A binder for the small oxygenase component of bacterial salicylate 5-hydroxylase faced a mixed chemical problem at this site: exposed backbone needed hydrogen-bond partners, aromatic side chains offered surfaces to cover, and charged groups lay between them.

Target sequence: MTADILGAIDELQLRYAAALDEKDMAAWLATFSQTPTASYICTSLEAETSGQLLAMMLDDCHARLEDRVTFVTKVWAGTFQDYQTRHIVQRVKAMAEGSLISVRSNFIASYTPEETGQSGILASGYYDDLVEVTGNTARFLSKKAVMDASVLPHYLVYPL

Starting minibinder, 74 residues: MKQRFFEKELNEKLISLDQEAYHLIDYIEENISSASPKQRKKYKKGAEKVLKIAKERKAFPEVIQLLEDILKKL

Computed backbone of the complex, before any changes:
């Protein structure tokens, strides 16, 4: 794996994290490939190890990613008590898988609810990602967020 | 109350909005008994918006029923 490819992967993950922490759902969507089969899955370690195909968020095509953006921006915004997040992500491993790159990263996302102002850990876990690199630009073909816990201290409105 | 997980096979029967609608329904159900009048108004607006879209897009029947039921409480 070349340093230029690793740099593109790391830049992609920085854009992803910044998009979520800034609540820029259009920027979040733009981190994904525009292919119809682009996907985002949020599940738990318990669900992952059970062998059951369970997910808290299961956007298994690009159209569902688009719908998630619409729902977050048009429905959730104004319905719930908001919270601020901060994603910390560290790449652990990257491996070529044909024309794609399989990337494992650890993540911790903090949250601060508007109503309490008390910061805490929203979730910790890992990402299993498939990344495509076109020119100097990387995009997720798929991202799977695997949370260590199945129950979170706050309802998950935004993707992790 | 836990935030709902979806089986892949069930999700194949859902339209794009059904997943998000289930989460909205669950969120409102969990919070309705302690909600202020202002918060209940927000819940009602959110649920009405989703119900309109759900009927237009012929969402999963359970989703439509749950939305109608929750609106009776709001």
């Amino acid at each position: 794996m070349t340093a230029d490819i690793l740099g593109a992967i790391d830049e992609l993950q920085l854009r992803y994290a910044a998009a979520l922490d800034e609540k820029d759902m259009a920027a979040w969507l733009a981190t994904f490939s525009q292919t119809p089969t682009a996907s985002y899955i949020c599940t738990s370690l318990e669900a992952e190890t059970s062998g059951q195909l369970l997910a808290m968020m299961l956007d298994d095509c690009h159209a569902r990613l688009e719908d998630r953006v619409t729902f977050v921006t048009k429905v959730w915004a104004g319905t719930f008590q908001d919270y601020q997040t901060r994603h910390i992500v560290q790449r652990v491993k990257a491996m070529a898988e044909g024309s794609l790159i399989s990337v494992r990263s650890n993540f911790i996302a903090s949250y601060t609810p508007e109503e309490t102002g008390q910061s805490g850990i929203l979730a910790s876990g890992y990402y299993d990602d498939l990344v495509e690199v076109t020119g100097n630009t990387a995009r997720f073909l798929s991202k799977k967020a695997v949370m260590d816990a199945s129950v979170l201290p706050h309802y998950l409105v935004y993707p992790l | 109350m836990k935030q709902r997980f979806f089986e892949k096979e069930l999700n194949e029967k859902l339209i794009s909005l059904d997943q998000e609608a289930y989460h909205l329904i669950d969120y409102i159900e969990e919070n309705i008994s302690s909600a202020s009048p202002k918060q209940r108004k927000k819940y009602k607006k959110g649920a009405e918006k989703v119900l309109k879209i759900a009927k237009e897009r012929k969402a999963f029947p359970e989703v439509i029923q749950l939305l109608e039921d929750i609106l009776k409480k709001l």

All structures and binding effects described here were computed, and none was tested by experiment. Each mutant was built on the working design, the best variant up to that point, and compared with it.

The first mutant was Lys8→Arg + Glu20→Leu. In the binder's first helix, Lys8 touched target Leu53 and formed a salt bridge with target Asp60; in its second, Glu20 rested against target Phe71. The pair was predicted to leave binding about the same and was not kept. Arg8 retained the Leu53 contacts but lost the bridge, while Leu20 reached target Asp67 and Arg68 as well as Phe71. A loss and a gain may have cancelled.

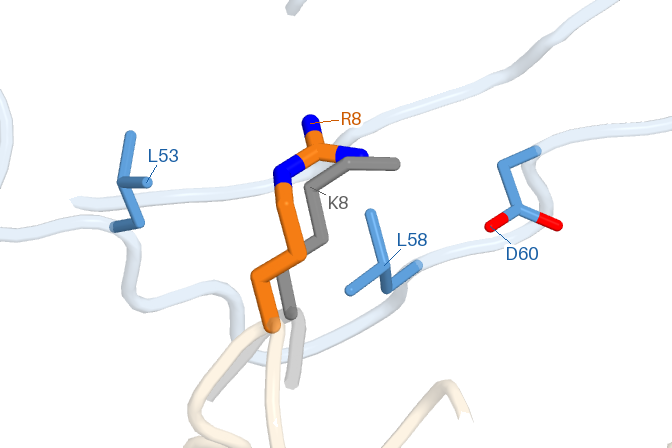
Lys8→Arg beside target Leu53, Leu58 and Asp60, with the old side chain gray, the new one orange and target residues blue. Dashes in these pictures mark polar contacts in a single prediction; some don't hold up in repeat predictions, and the text doesn't count them.

Glu7→Ser shortened a binder loop residue that lay against target Leu54. The swap was predicted to boost binding and entered the working design. Serine only grazed the target, but binder Asn11 gained a hydrogen bond to target Asp60, so the benefit may have been indirect.

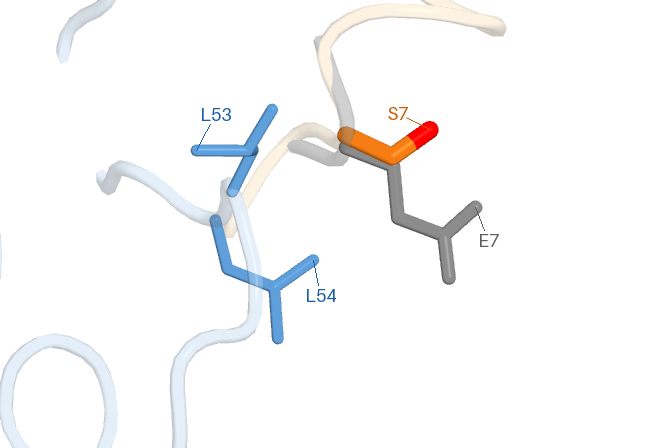
Glu7→Ser with target Leu53 and Leu54.

Gln19→Glu put a charge on a second-helix residue that touched target Leu58 and hydrogen-bonded to its backbone. Predicted binding diminished, and glutamine stayed. Glu19 formed a salt bridge with target Arg64, but its Leu58 contacts disappeared, as did the side-chain bonds from binder Asn11 to target Asp60 and Arg64. A carboxylate cannot donate a hydrogen bond as an amide can, and it may also have competed for the arginine.

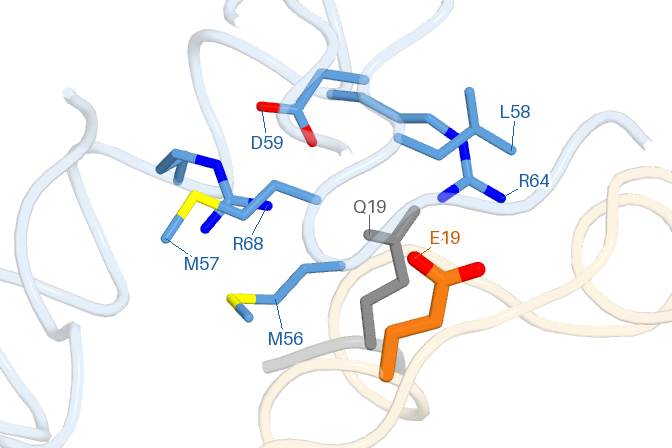
Gln19→Glu with target Leu58, Arg64 and Arg68.

Next came Phe5→Thr + His23→Ile. The binder's loop residue Phe5 nestled among target Thr43, Ser44, Leu54, Ala55 and Met56, while second-helix His23 touched target Met56 and Tyr155. This mutant was predicted to diminish binding and was dropped. Thr5 no longer reached Thr43 or Ser44, Ile23 met target Trp76 instead, and binder Lys8 lost its backbone bond to target Leu53. Removing the phenyl ring plausibly loosened the loop, though neither swap was tested alone.

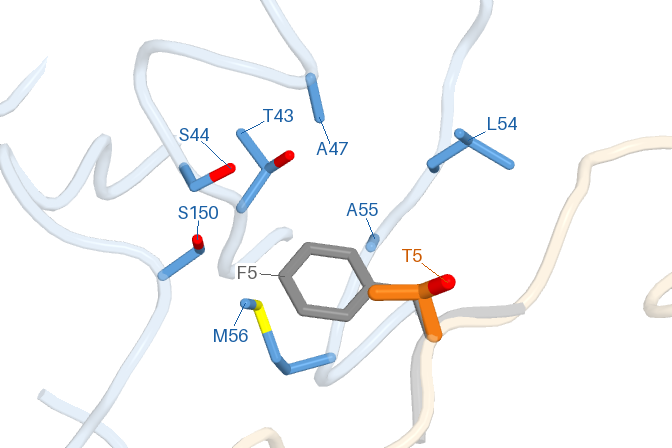
Phe5→Thr with target Thr43, Ser44, Leu54, Ala55 and Met56.

Gly46→Leu added bulk where the binder's third helix skimmed target Val75 and Thr79. It was predicted to diminish binding, so glycine remained. Leucine gained no real contact, and binder Leu24 and Tyr27 lost their links to target Phe71 and Gln81, respectively. The larger side chain may have nudged the neighboring helix.

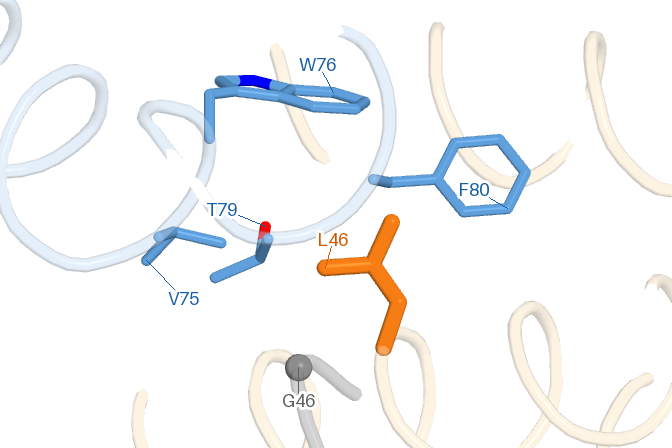
Gly46→Leu with target Val75, Trp76, Thr79 and Phe80.

Ile25→Val + Val50→Leu paired a second-helix position lacking any consistent target contact with a third-helix position touching target Phe71 and Val75. Together the swaps were predicted to boost binding, and both were carried forward. Val25 stayed out of the interface, Leu50 kept the same partners, and binder Leu17 gained contact with Phe71, although hydrogen bonds to the target's Leu58 backbone were lost. Leucine may have filled this hydrophobic patch better, but the credit could not be divided.

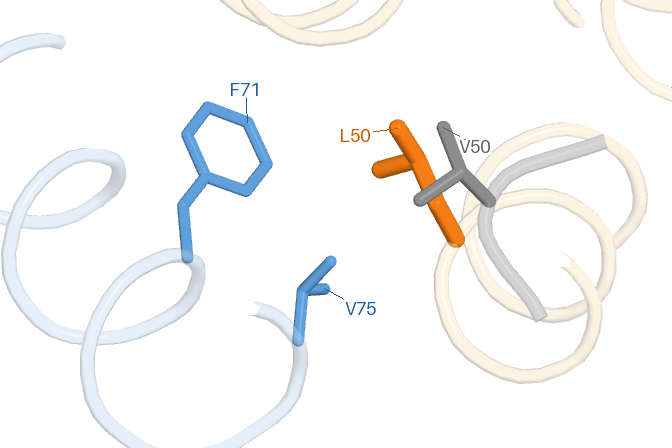
Val50→Leu with target Phe71 and Val75.

Ser16→Val + Tyr27→Phe removed two hydroxyls from the binder's second helix. Ser16 hydrogen-bonded to target Asp67; Tyr27 sat among target Trp76, Phe80 and Tyr155 and bonded to the target's Gln81 backbone. Predicted binding diminished sharply, and the pair was discarded. Val16 lay against target Arg64, Asp67 and Arg68, and Phe27 kept Phe80 and Tyr155, but both hydrogen bonds and the ring's Trp76 contact vanished. One or both hydroxyls probably mattered.

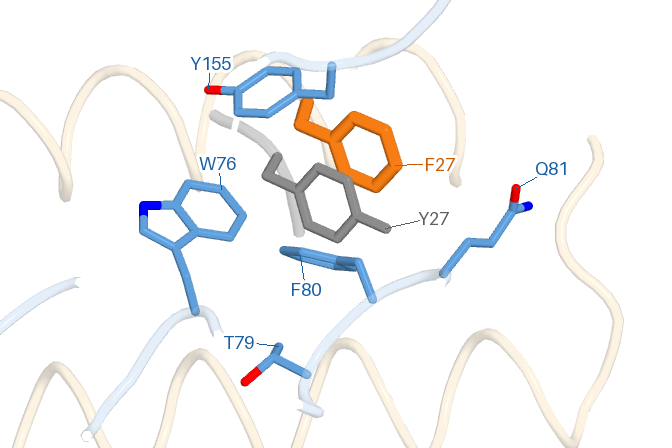
Tyr27→Phe with target Trp76, Phe80, Gln81 and Tyr155.

Leu14→Tyr altered a binder loop residue whose backbone bonded to target Arg64. No appreciable change in binding was predicted, and leucine was retained. Tyrosine made the same bond, suggesting that the side chain mattered little here.

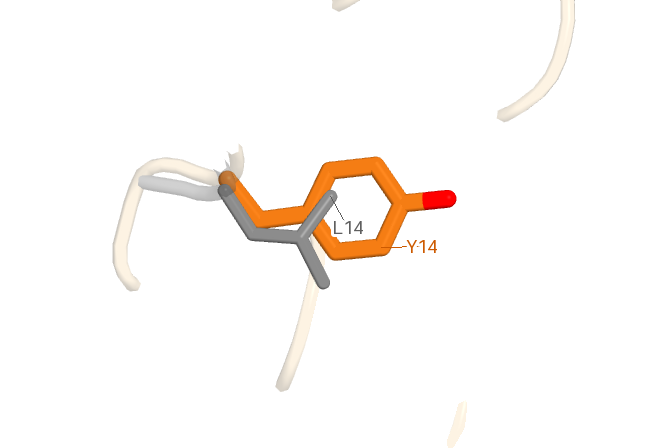
Leu14→Tyr, with no target residue close enough to be drawn.

In the binder's third helix, Tyr43→Phe changed a ring that only brushed target Thr79. Predicted binding held level, and the swap was left out. Phenylalanine made equally faint contact, so this hydroxyl appeared dispensable.

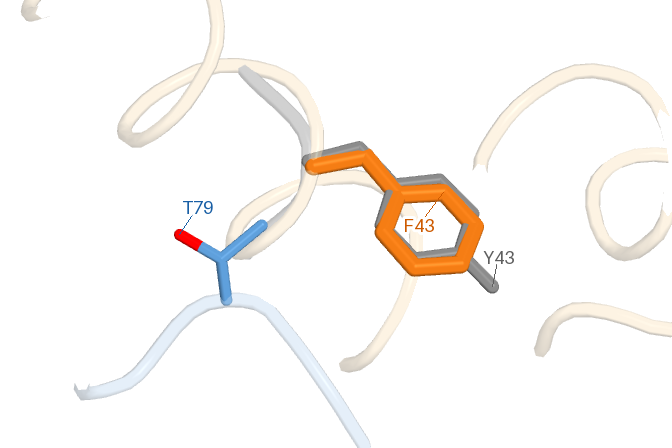
Tyr43→Phe with target Thr79.

Lys42→His + Arg57→Asn replaced two basic residues on that helix: Lys42 leaned on target Thr79, and Arg57 formed a salt bridge with target Asp67. The combination was predicted to diminish binding greatly and was rejected. His42 bonded to the target's Gly78 backbone instead, while Asn57 had no lasting partner. Losing the bridge was a plausible cost, though the lysine swap could also have contributed.

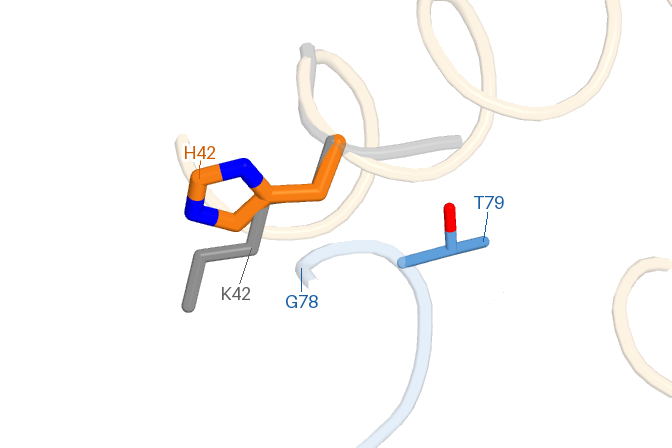
Lys42→His with target Gly78 and Thr79.

Lys49→Glu reversed a third-helix charge at the fringe of target Lys74 and Ala77. This was predicted to diminish binding, and lysine stayed. Glu49 settled against Lys74 without a salt bridge, and binder Leu17 lost contact with target Phe71. That lost packing may have outweighed any attraction between the opposite charges.

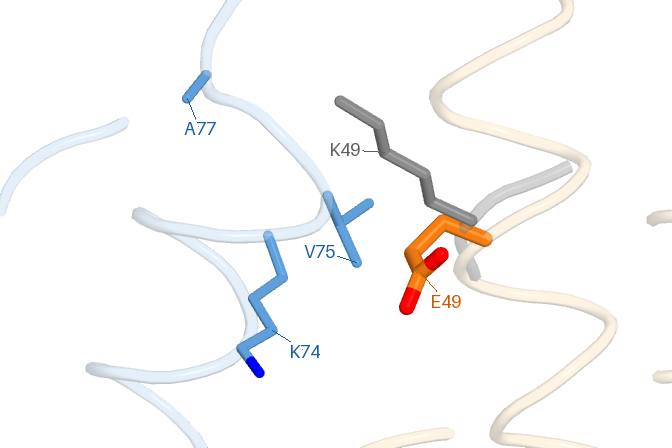
Lys49→Glu with target Lys74, Val75 and Ala77.

Glu20→Val revisited a binder glutamate that, in the working design, now formed a salt bridge with target Arg68, hydrogen-bonded to target Trp76 and touched target Phe71. Binding was predicted to diminish steeply, so glutamate remained. Valine touched both rings but made neither polar interaction, and binder Leu24 and Tyr27 lost hold of Trp76. Because leucine had been tolerated alongside Lys8→Arg, the cost may have reflected valine's short, branched shape, which suits helices poorly, or the loss of polar bonds that the starting design had not formed.

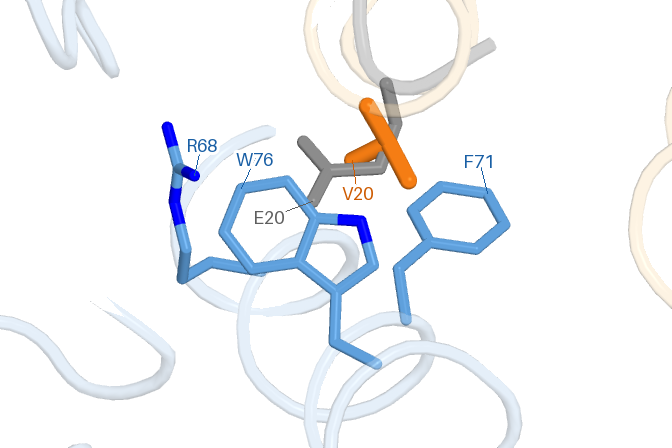
Glu20→Val with target Arg68, Phe71 and Trp76.

Lys42→Thr changed only the binder lysine lying against target Thr79. Predicted binding diminished, and the mutant was set aside. Threonine traded that packing for a hydrogen bond to the Thr79 backbone. Histidine had made a similar trade, suggesting that such bonds did not replace lysine's long chain or charge.

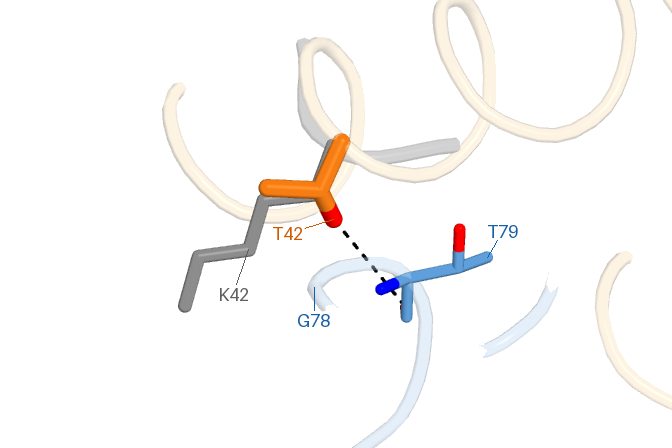
Lys42→Thr with target Gly78 and Thr79.

Leu17→Glu placed an acid at a second-helix position touching target Phe71. It was predicted to boost binding and joined the working design. Glu17 kept the Phe71 contact but sat near target Asp67, a normally repulsive pairing. Binder Asn11 regained its bond to the target's Leu58 backbone, yet the contacts did not clearly explain the gain.

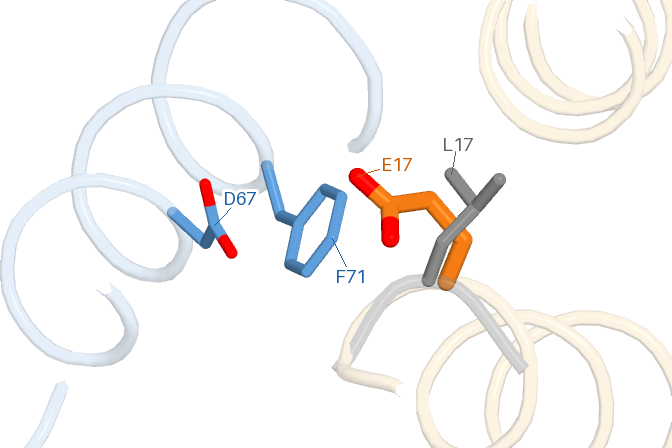
Leu17→Glu with target Asp67 and Phe71.

Met1→Trp enlarged the binder's first residue, which bonded backbone to backbone with target Leu152 and touched target His154 and Tyr155. Binding was predicted to stay much the same, and methionine was kept. Tryptophan reproduced those contacts, its extra surface apparently unused.

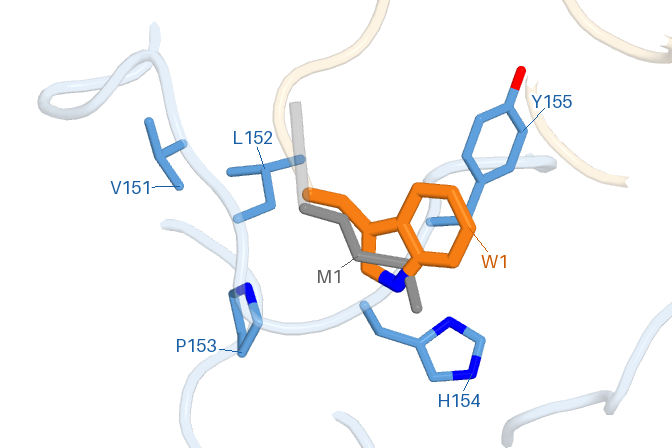
Met1→Trp with target Leu152, His154 and Tyr155.

Phe6→Val shrank a binder loop residue whose backbone paired with that of target Ala55. With predicted binding essentially unchanged, the swap was not adopted. Valine preserved the pairing and touched target Leu58, so the backbone probably did the main work here.

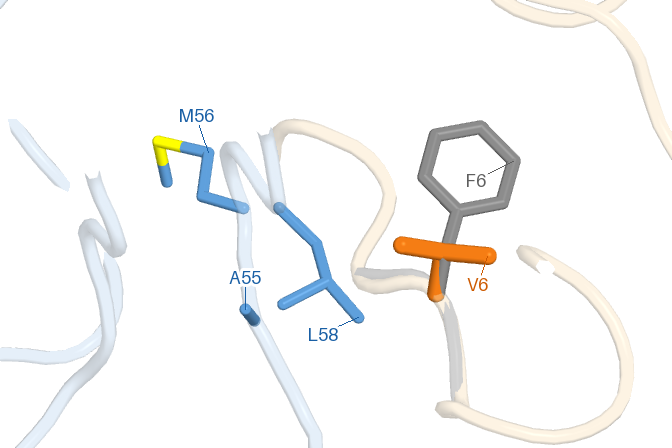
Phe6→Val with target Ala55, Met56 and Leu58.

Asn11→Glu changed a first-helix amide that hydrogen-bonded to the target's Leu58 backbone, Asp60 and Arg64. The swap was predicted to diminish binding and was not kept. Glu11 gained a salt bridge with Arg64 but lost the bonds to Leu58 and Asp60, and brought its negative charge close to the latter. As at binder position 19, a new bridge seemed a poor exchange for an amide able both to donate and to accept.

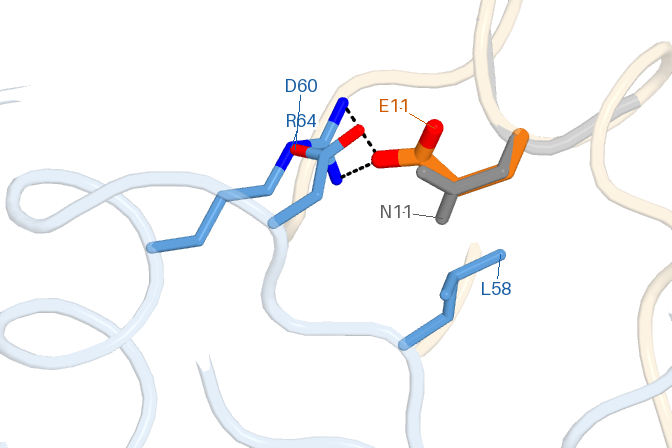
Asn11→Glu with target Leu58, Asp60 and Arg64.

The best design of the series carried Glu7→Ser + Leu17→Glu + Ile25→Val + Val50→Leu. Together these swaps were predicted to boost binding greatly over the start, with a confidently modeled interface.

Final sequence: MKQRFFSKELNEKLISEDQEAYHLVDYIEENISSASPKQRKKYKKGAEKLLKIAKERKAFPEVIQLLEDILKKL

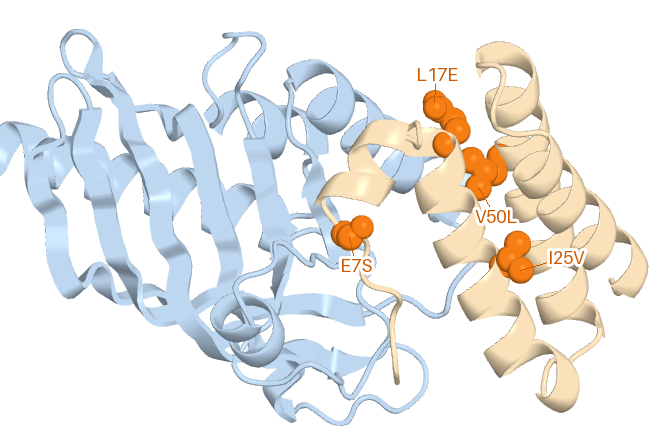
The whole final complex, with the target pale blue, the binder pale orange and side chains that differ from the start as orange spheres.

The predictions favored a binder whose opening stretch paired with the target's backbone at positions 1, 6 and 8, where side chains had some latitude, and which kept amides at 11 and 19. They also favored serine at 7, glutamate at 17, glutamate at 20 facing target Arg68 and Trp76, and lysine at 42 against target Thr79. Paired swaps gave less direct support for an aromatic ring at binder position 5, hydroxyls at 16 and 27, valine at 25, leucine at 50 against target Phe71 and Val75, and arginine at 57 opposite target Asp67. In the binder, the predictions argued against acids at 11, 19 and 49, valine at 20, and added bulk at 46.